The site on this target, thiol reductase thioredoxin from Ligilactobacillus salivarius, posed a mixed chemical problem. Acidic side chains, an arginine, exposed backbone and greasy patches lay close together, so a nanobody had to cover the nonpolar surface without stranding the polar groups beside it.

Target sequence: MYNYFRNYQYKKRIKKCEKLKEISIHQFKDLLNNEKKEFVLLGRPNCIYCRKYLPKIISSLEKNNISAYYLNVEEIPVEEGKEMFDKIKIEWLPSLIWIRSKNKVEILNTYSSSSAISLWLKGTLQLK

Starting nanobody: QVQLVESGGGLVQAGGSLRLSCAASGFTFNIHQMAWYRQAPGKEREWVAAINVATDSTRYADSVKGRFTISRDNAKNTVYLQMNSLKPEDTAVYYCNVVAFRGGLLYVNYWGQGTQVTVSA

Modelled complex:
């Protein structure tokens, strides 16, 4: 079931956030293959949890002056997505991740408080 | 209650055509992909074709490209497989598959019970 209004609000928040840049699956694969130490938010507009947690995630990125990419999982062919997400152990949305290497990411607990998200972002960034 | 109901299977001579249908009902969450798989006796189930619900883009196994066409009816949550130029090698039980997002879970699979397609020489 789709909620057009809530999907529109979600997409609008993504586009308006200067700390988020939407990327394609091809661009995401390039980040992984080149081991780019970047944050990526995995989500989808029709996910109630993605809609619920997006404002908190955006606020944390903005307050800490940290940028991330955004990948819309709804637009990815299942075969391609399943192969990739199985390798990096992603089973739940939303997922905020840090790319560590080709096949390894660090995953934030999406139920974390705003302060826990901020600590994770800052602490993870120091590991570069 | 989630249901996938396949129809359209049967016996056909080589070179003939069949159209399979799969009606999906009882989904209260987002369908991501609808697909067809098949399983011949003594072989593993293999993917045949898929259609992404958000983009309507289609993909095909090499063995069926140019002969099979997957399509769907958005209003009815129904997926079709038009099978042309059928070969005895296409003989199999054909399964409807739905991949959905359920809450925050990725790639939850649902399967139909299958419909037999038999292609005689």
């Amino acid at each position: 079931m789709y909620n057009y209004f809530r999907n529109y609000q979600y997409k609008k928040r993504i586009k308006k956030c200067e700390k988020l840049k939407e990327i394609s699956i091809h661009q995401f694969k390039d980040l992984l293959n080149n081991e780019k130490k970047e944050f990526v938010l995995l989500g989808r507009p029709n996910c109630i949890y993605c809609r619920k947690y997006l404002p908190k995630i955006i606020s944390s990125l903005e307050k800490n002056n940290i940028s991330a990419y955004y990948l819309n999982v709804e637009e990815i062919p299942v075969e391609e997505g399943k192969e990739m997400f199985d390798k990096i152990k992603i089973e739940w949305l939303p997922s905020l991740i840090w790319i560590r290497s080709k096949n390894k990411v660090e995953i934030l607990n999406t139920y974390s408080s705003s302060s826990a998200i901020s600590l994770w972002l800052k602490g993870t960034l120091q590991l570069k | 209650q989630v249901q996938l109901v396949e129809s359209g299977g049967g016996l056909v001579q080589a070179g003939g055509s069949l159209r399979l249908s799969c009606a999906a009902s009882g989904f209260t969450f987002n369908i991501h992909q609808m697909a067809w798989y098949r399983q011949a006796p003594g072989k593993e189930r293999e993917w045949v074709a898929a259609i992404n619900v958000a983009t309507d883009s289609t993909r095909y196994a090499d063995s069926v490209k140019g002969r099979f066409t997957i399509s769907r009816d958005n209003a009815k949550n129904t997926v079709y497989l038009q099978m042309n130029s059928l070969k005895p090698e296409d003989t199999a039980v054909y399964y409807c598959n739905v991949v959905a997002f359920r809450g925050g879970l990725l790639y939850v699979n649902y399967w139909g019970q299958g419909t037999q397609v038999t292609v005689s020489a």

Numbering runs sequentially along each chain, not by an antibody scheme. All structures and effects on binding here were computed, and none was measured. Each mutant was built on the best design so far, which I call the template, and carried two swaps, so their individual effects could not be separated.

The predicted affinity conferred by Q33->E and N52->D trailed that of the template. Binder Q33 in CDR1 had rested against target V78, and N52 in CDR2 had hydrogen-bonded to the backbone of target E74. The mutant could not be placed reliably. Turning neutral amides into acids near target E74, E75 and E79 plausibly caused repulsion.

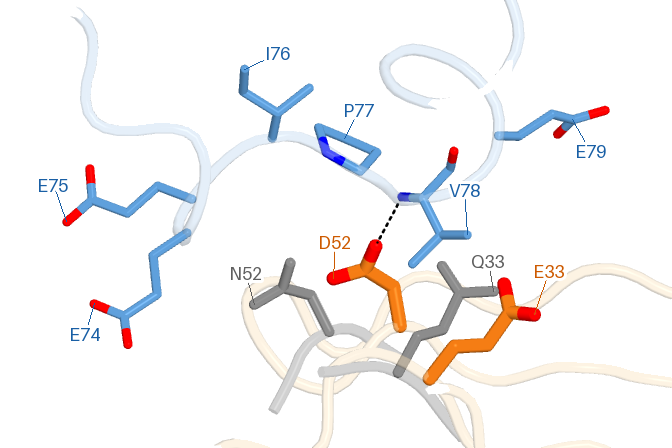
Q33->E and N52->D by target E74 through E79, with old side chains gray, new ones orange and target residues blue. Each close-up shows one of several predicted models, with close polar atoms joined by dashes; only those that persist from model to model count as bonds in the text.

The short version for H32->F and L106->K: likely much worse binding. Binder H32 had touched target E74 and V78 and hydrogen-bonded to the I76 backbone, while L106 in CDR3 lay against target I90, E91 and L93. No dependable model emerged. Phenylalanine cannot make that side-chain bond, and lysine may have brought charge into largely greasy surroundings.

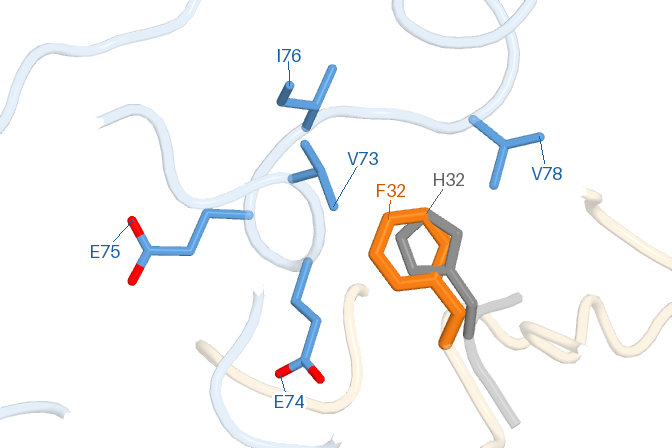
H32->F with target V73, E74, I76 and V78.

Applied to the template, G103->S and L105->I favored binding in the prediction. Binder G103 had made a backbone hydrogen bond to target R44, whereas serine just brushed target Y49 and W92. Isoleucine leaned on target W92 as leucine had. Elsewhere, binder N30 traded its bond to target R44 for bonds to N46, and binder H32 reached target V73. The gain may have come from this broader resettling. Both swaps entered the template.

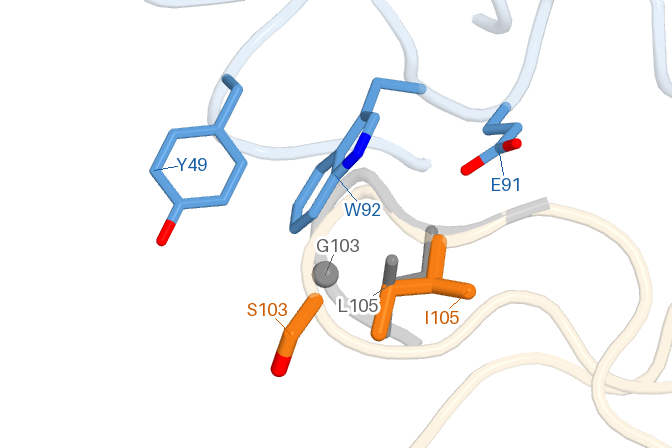
G103->S and L105->I with target Y49, E91 and W92.

With N30->E and I105->Y swapped in, the nanobody ended up a weaker predicted binder. Binder N30 had hydrogen-bonded to target N46. Glutamate instead formed a salt bridge with target R44, but also sat near the like charge of target E74. Tyrosine kept the contact with target W92, while binder H32 lost its bonds to the target backbone. Repulsion and those losses may have outweighed the salt bridge.

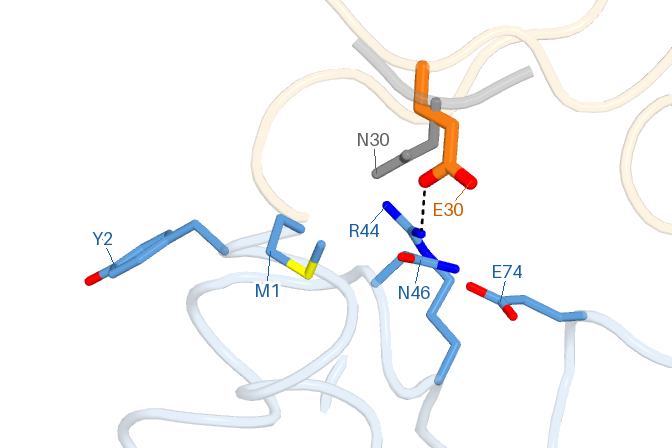
N30->E with target R44, N46 and E74.

The modelled affinity conferred by Y107->W and N109->V exceeded that of the template. Binder Y107 had covered target V78, G81, K82 and F85, and tryptophan extended that footprint to V73 and I76. Position 109 went from no lasting contact to grazing target K82. Binder W47 also gained a hydrogen bond to target E79, and binder N30 returned from target N46 to R44. The larger ring probably filled this mostly nonpolar patch better. The pair was carried forward.

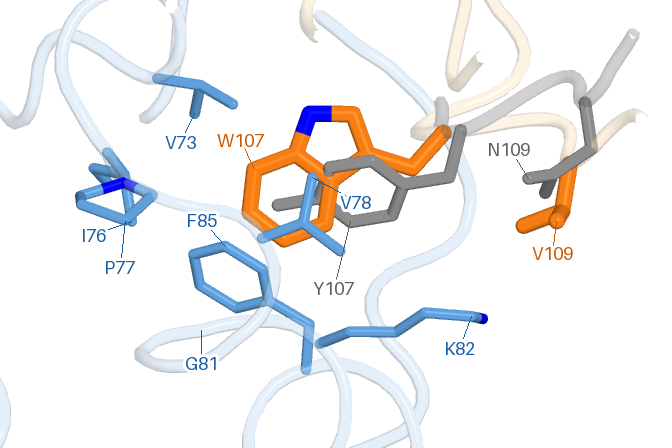
Y107->W and N109->V with target V73, I76, V78, K82 and F85.

For I31->L and N52->H, the short version was likely much worse binding. Binder I31 had only skimmed target Y2, and leucine made no persistent contact. Histidine gave up N52's hydrogen bond to the target E74 backbone and lightly touched target I76 and P77. Binder Q33 and W47 also lost their bonds to target E79, suggesting that the bulkier ring may have disturbed neighboring polar contacts.

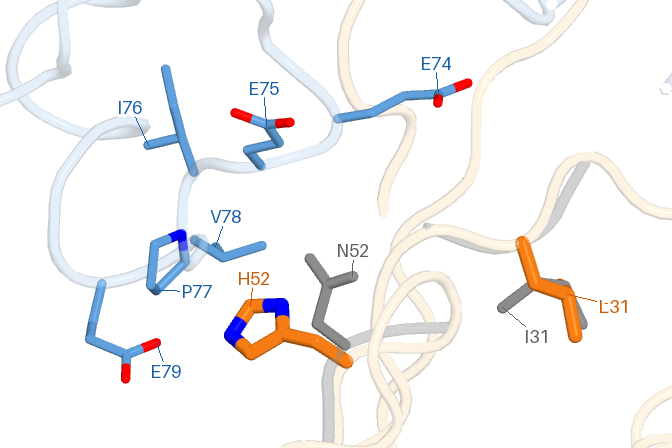
N52->H and I31->L with target E74 through E79.

Applied to the template, V99->L and S103->T were predicted to disfavor binding strongly. Binder V99 had sat against target V78, with S103 at the edge of target Y49. The mutant had no trustworthy placement. Each swap added a carbon, so crowding was a possible cause.

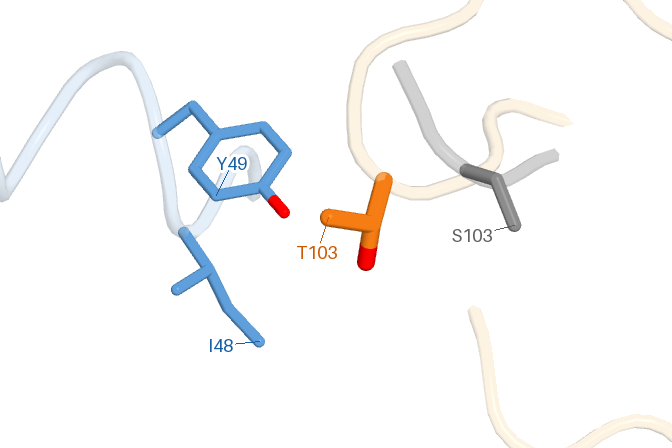
S103->T with target I48 and Y49.

Swapping in N30->R and R59->Q left a far weaker predicted binder. Binder N30 had hydrogen-bonded to target R44, and R59 in CDR2 had lain against target P77 while forming a salt bridge with E79. The model did not settle on a binding mode. Arginine at 30 would have faced another arginine, and neutral glutamine at 59 could not preserve the salt bridge, so either could have hurt.

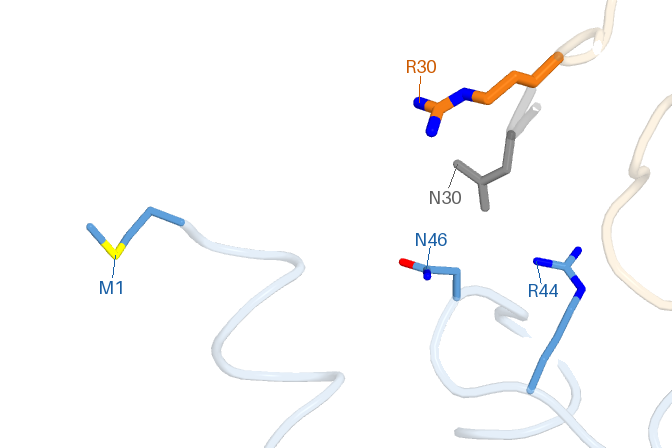
N30->R with target M1, R44 and N46.

The computed affinity conferred by I31->V and T55->S fell far below that of the template. Binder I31 and T55 had made only glancing contact with target Y2 and E75, respectively, and each swap merely removed a carbon. Yet the mutant could not be positioned with confidence. The contacts did not explain so large a drop.

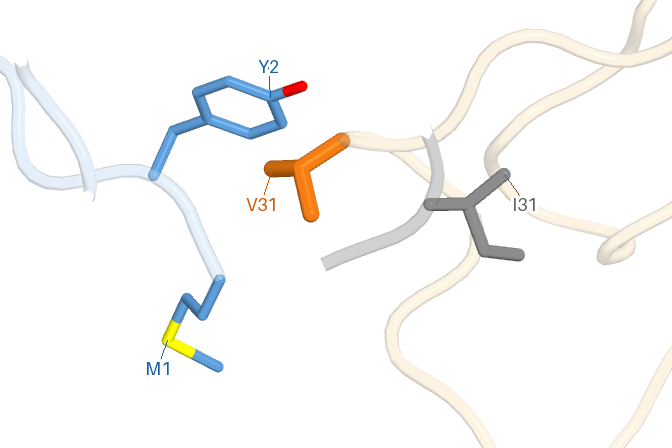
I31->V with target M1 and Y2, the mutant laid onto the earlier design's pose.

The short version for H32->I and Q33->V: binding was likely far worse. Binder H32 had hydrogen-bonded to the target I76 backbone, and Q33 to both the target V78 backbone and E79. No reliable complex was obtained. These branched hydrocarbon side chains cannot form hydrogen bonds, which probably left polar groups on the target without partners.

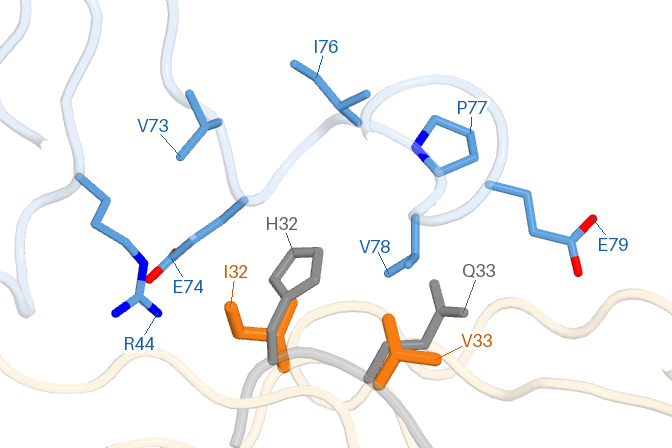
H32->I and Q33->V with target E74, I76, V78 and E79.

On the template, R59->N and F101->L heavily disfavored modelled binding. Binder R59 had supplied the salt bridge to target E79, and F101 in CDR3 had nestled among target R44, V73, E74 and L93. The mutant's placement was uncertain. Both mutants lacking R59 fared badly, which was consistent with its charge mattering, though each had another swap that could have been responsible.

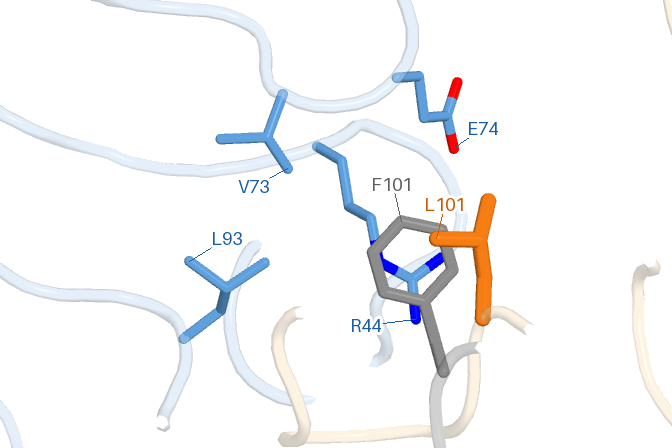
F101->L with target R44, V73, E74 and L93.

With I105->V and W107->Y swapped in, the result was a weaker binder by prediction. Valine kept the binder's contact with target W92 and added a backbone hydrogen bond to target R44. Tyrosine retained target V78, G81 and K82 but lost tryptophan's reach to V73, I76 and F85. Binder N30, H32 and N52 lost hydrogen bonds too. This supported the larger ring at 107 without proving the point, since 105 changed with it.

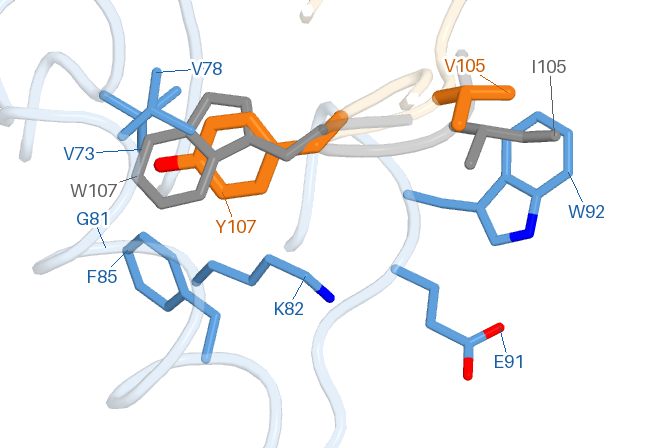
W107->Y and I105->V with target V73, V78, F85 and W92.

The predicted affinity conferred by F101->A and R102->P far exceeded that of the template. Binder F101 had touched target R44, V73, E74 and L93, while R102 had no steady partner. Afterward, the backbones of both A101 and P102 hydrogen-bonded to target R44, and binder N30 let go of it. Binder H32 gained a bond to the target E74 backbone, and binder A54 and T55 settled against target E74 and E75.

Removing the ring may have given the backbone access to the arginine, with proline restraining the loop. Leucine at 101 had not brought such a gain, but it was bulkier than alanine and came with a different companion swap. This mutant became the template.

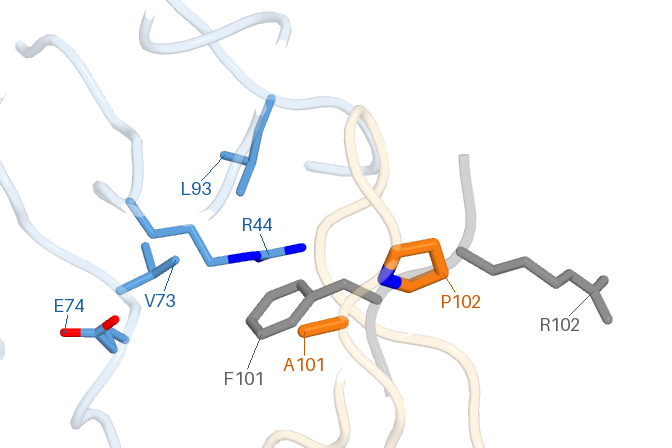
F101->A and R102->P with target R44, V73, E74 and L93.

In short, V99->L and P102->D likely made binding much worse. Binder V99 had contacted target V78, and the P102 backbone had bonded to target R44. No credible arrangement was found. Aspartate might seem a natural partner for arginine, but it removed proline's constraint on the loop. Leucine at 99 had also appeared in an earlier large loss, so crowding against target V78 remained a suspect.

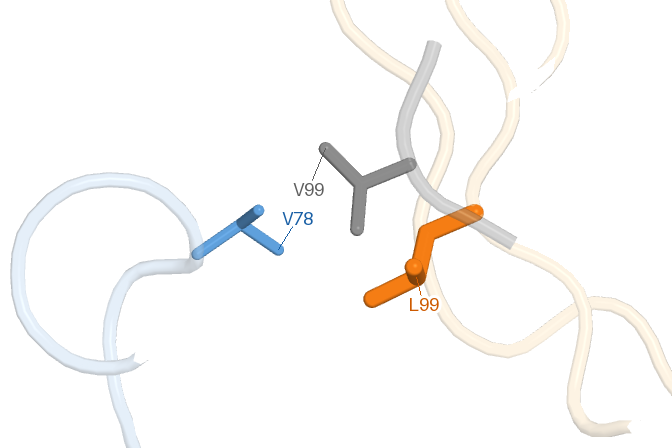
V99->L with target V78.

Applied to the template, N52->H and S103->G sharply disfavored computed binding. This time histidine kept the binder's hydrogen bond to the target E74 backbone and also touched E75. Binder S103 had by now fitted against target C47, I48 and Y49, bonding to the I48 backbone, whereas glycine only grazed C47 and Y49. Binder Y37 lost its bond to target E79, and binder A54 and T55 lost their contacts. Losing the serine hydroxyl probably hurt, although both H52 mutants also shed bonds to target E79, which hinted at a poor fit for the ring.

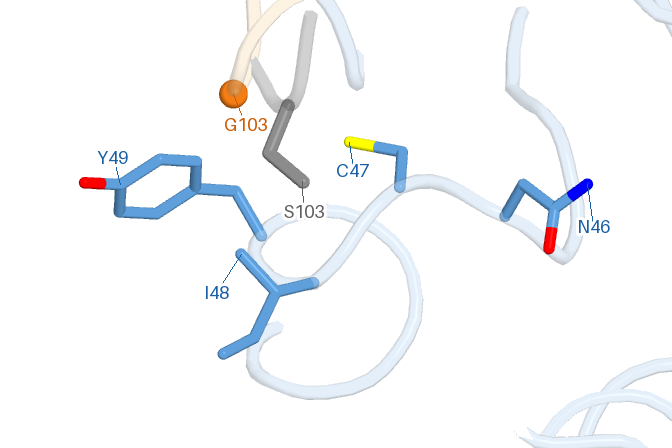
S103->G with target C47, I48 and Y49.

The best design overall carried F101->A, R102->P, G103->S, L105->I, Y107->W and N109->V, all in CDR3. It had a confidently modelled interface and was predicted to bind far better than the start.

Final nanobody: QVQLVESGGGLVQAGGSLRLSCAASGFTFNIHQMAWYRQAPGKEREWVAAINVATDSTRYADSVKGRFTISRDNAKNTVYLQMNSLKPEDTAVYYCNVVAAPSGILWVVYWGQGTQVTVSA

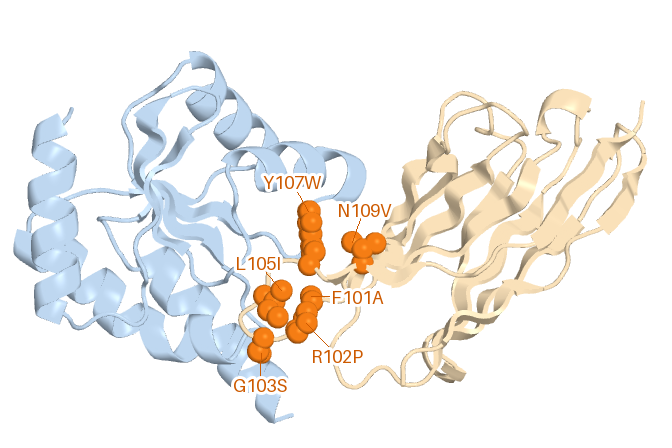
The final complex, with the target pale blue, the binder pale orange and side chains differing from the start as orange spheres.

Bearing in mind that every swap had a companion, the predictions favored hydrogen-bonding side chains along target E74 to E79: binder H32, Q33 and N52, supported by framework Y37 and the positive charge of R59. For the nonpolar surface they favored V99 against target V78, I105 against W92, L106 among V73, F85, I90 and L93, and a large aromatic, W107, across I76, V78 and F85, with V109 beside K82. Target R44 was best met by binder backbone, with compact A101 and P102 in the loop. The small hydroxyl side chain of binder S103 suited target C47 to Y49, while the G104 backbone paired with that of target L93.

On the binder, the predictions argued against acids near the target's glutamates, either charge at 30, nonpolar replacements at 32 and 33, lysine at 106, extra bulk at 52, 99 or 103, and giving up R59, P102 or S103.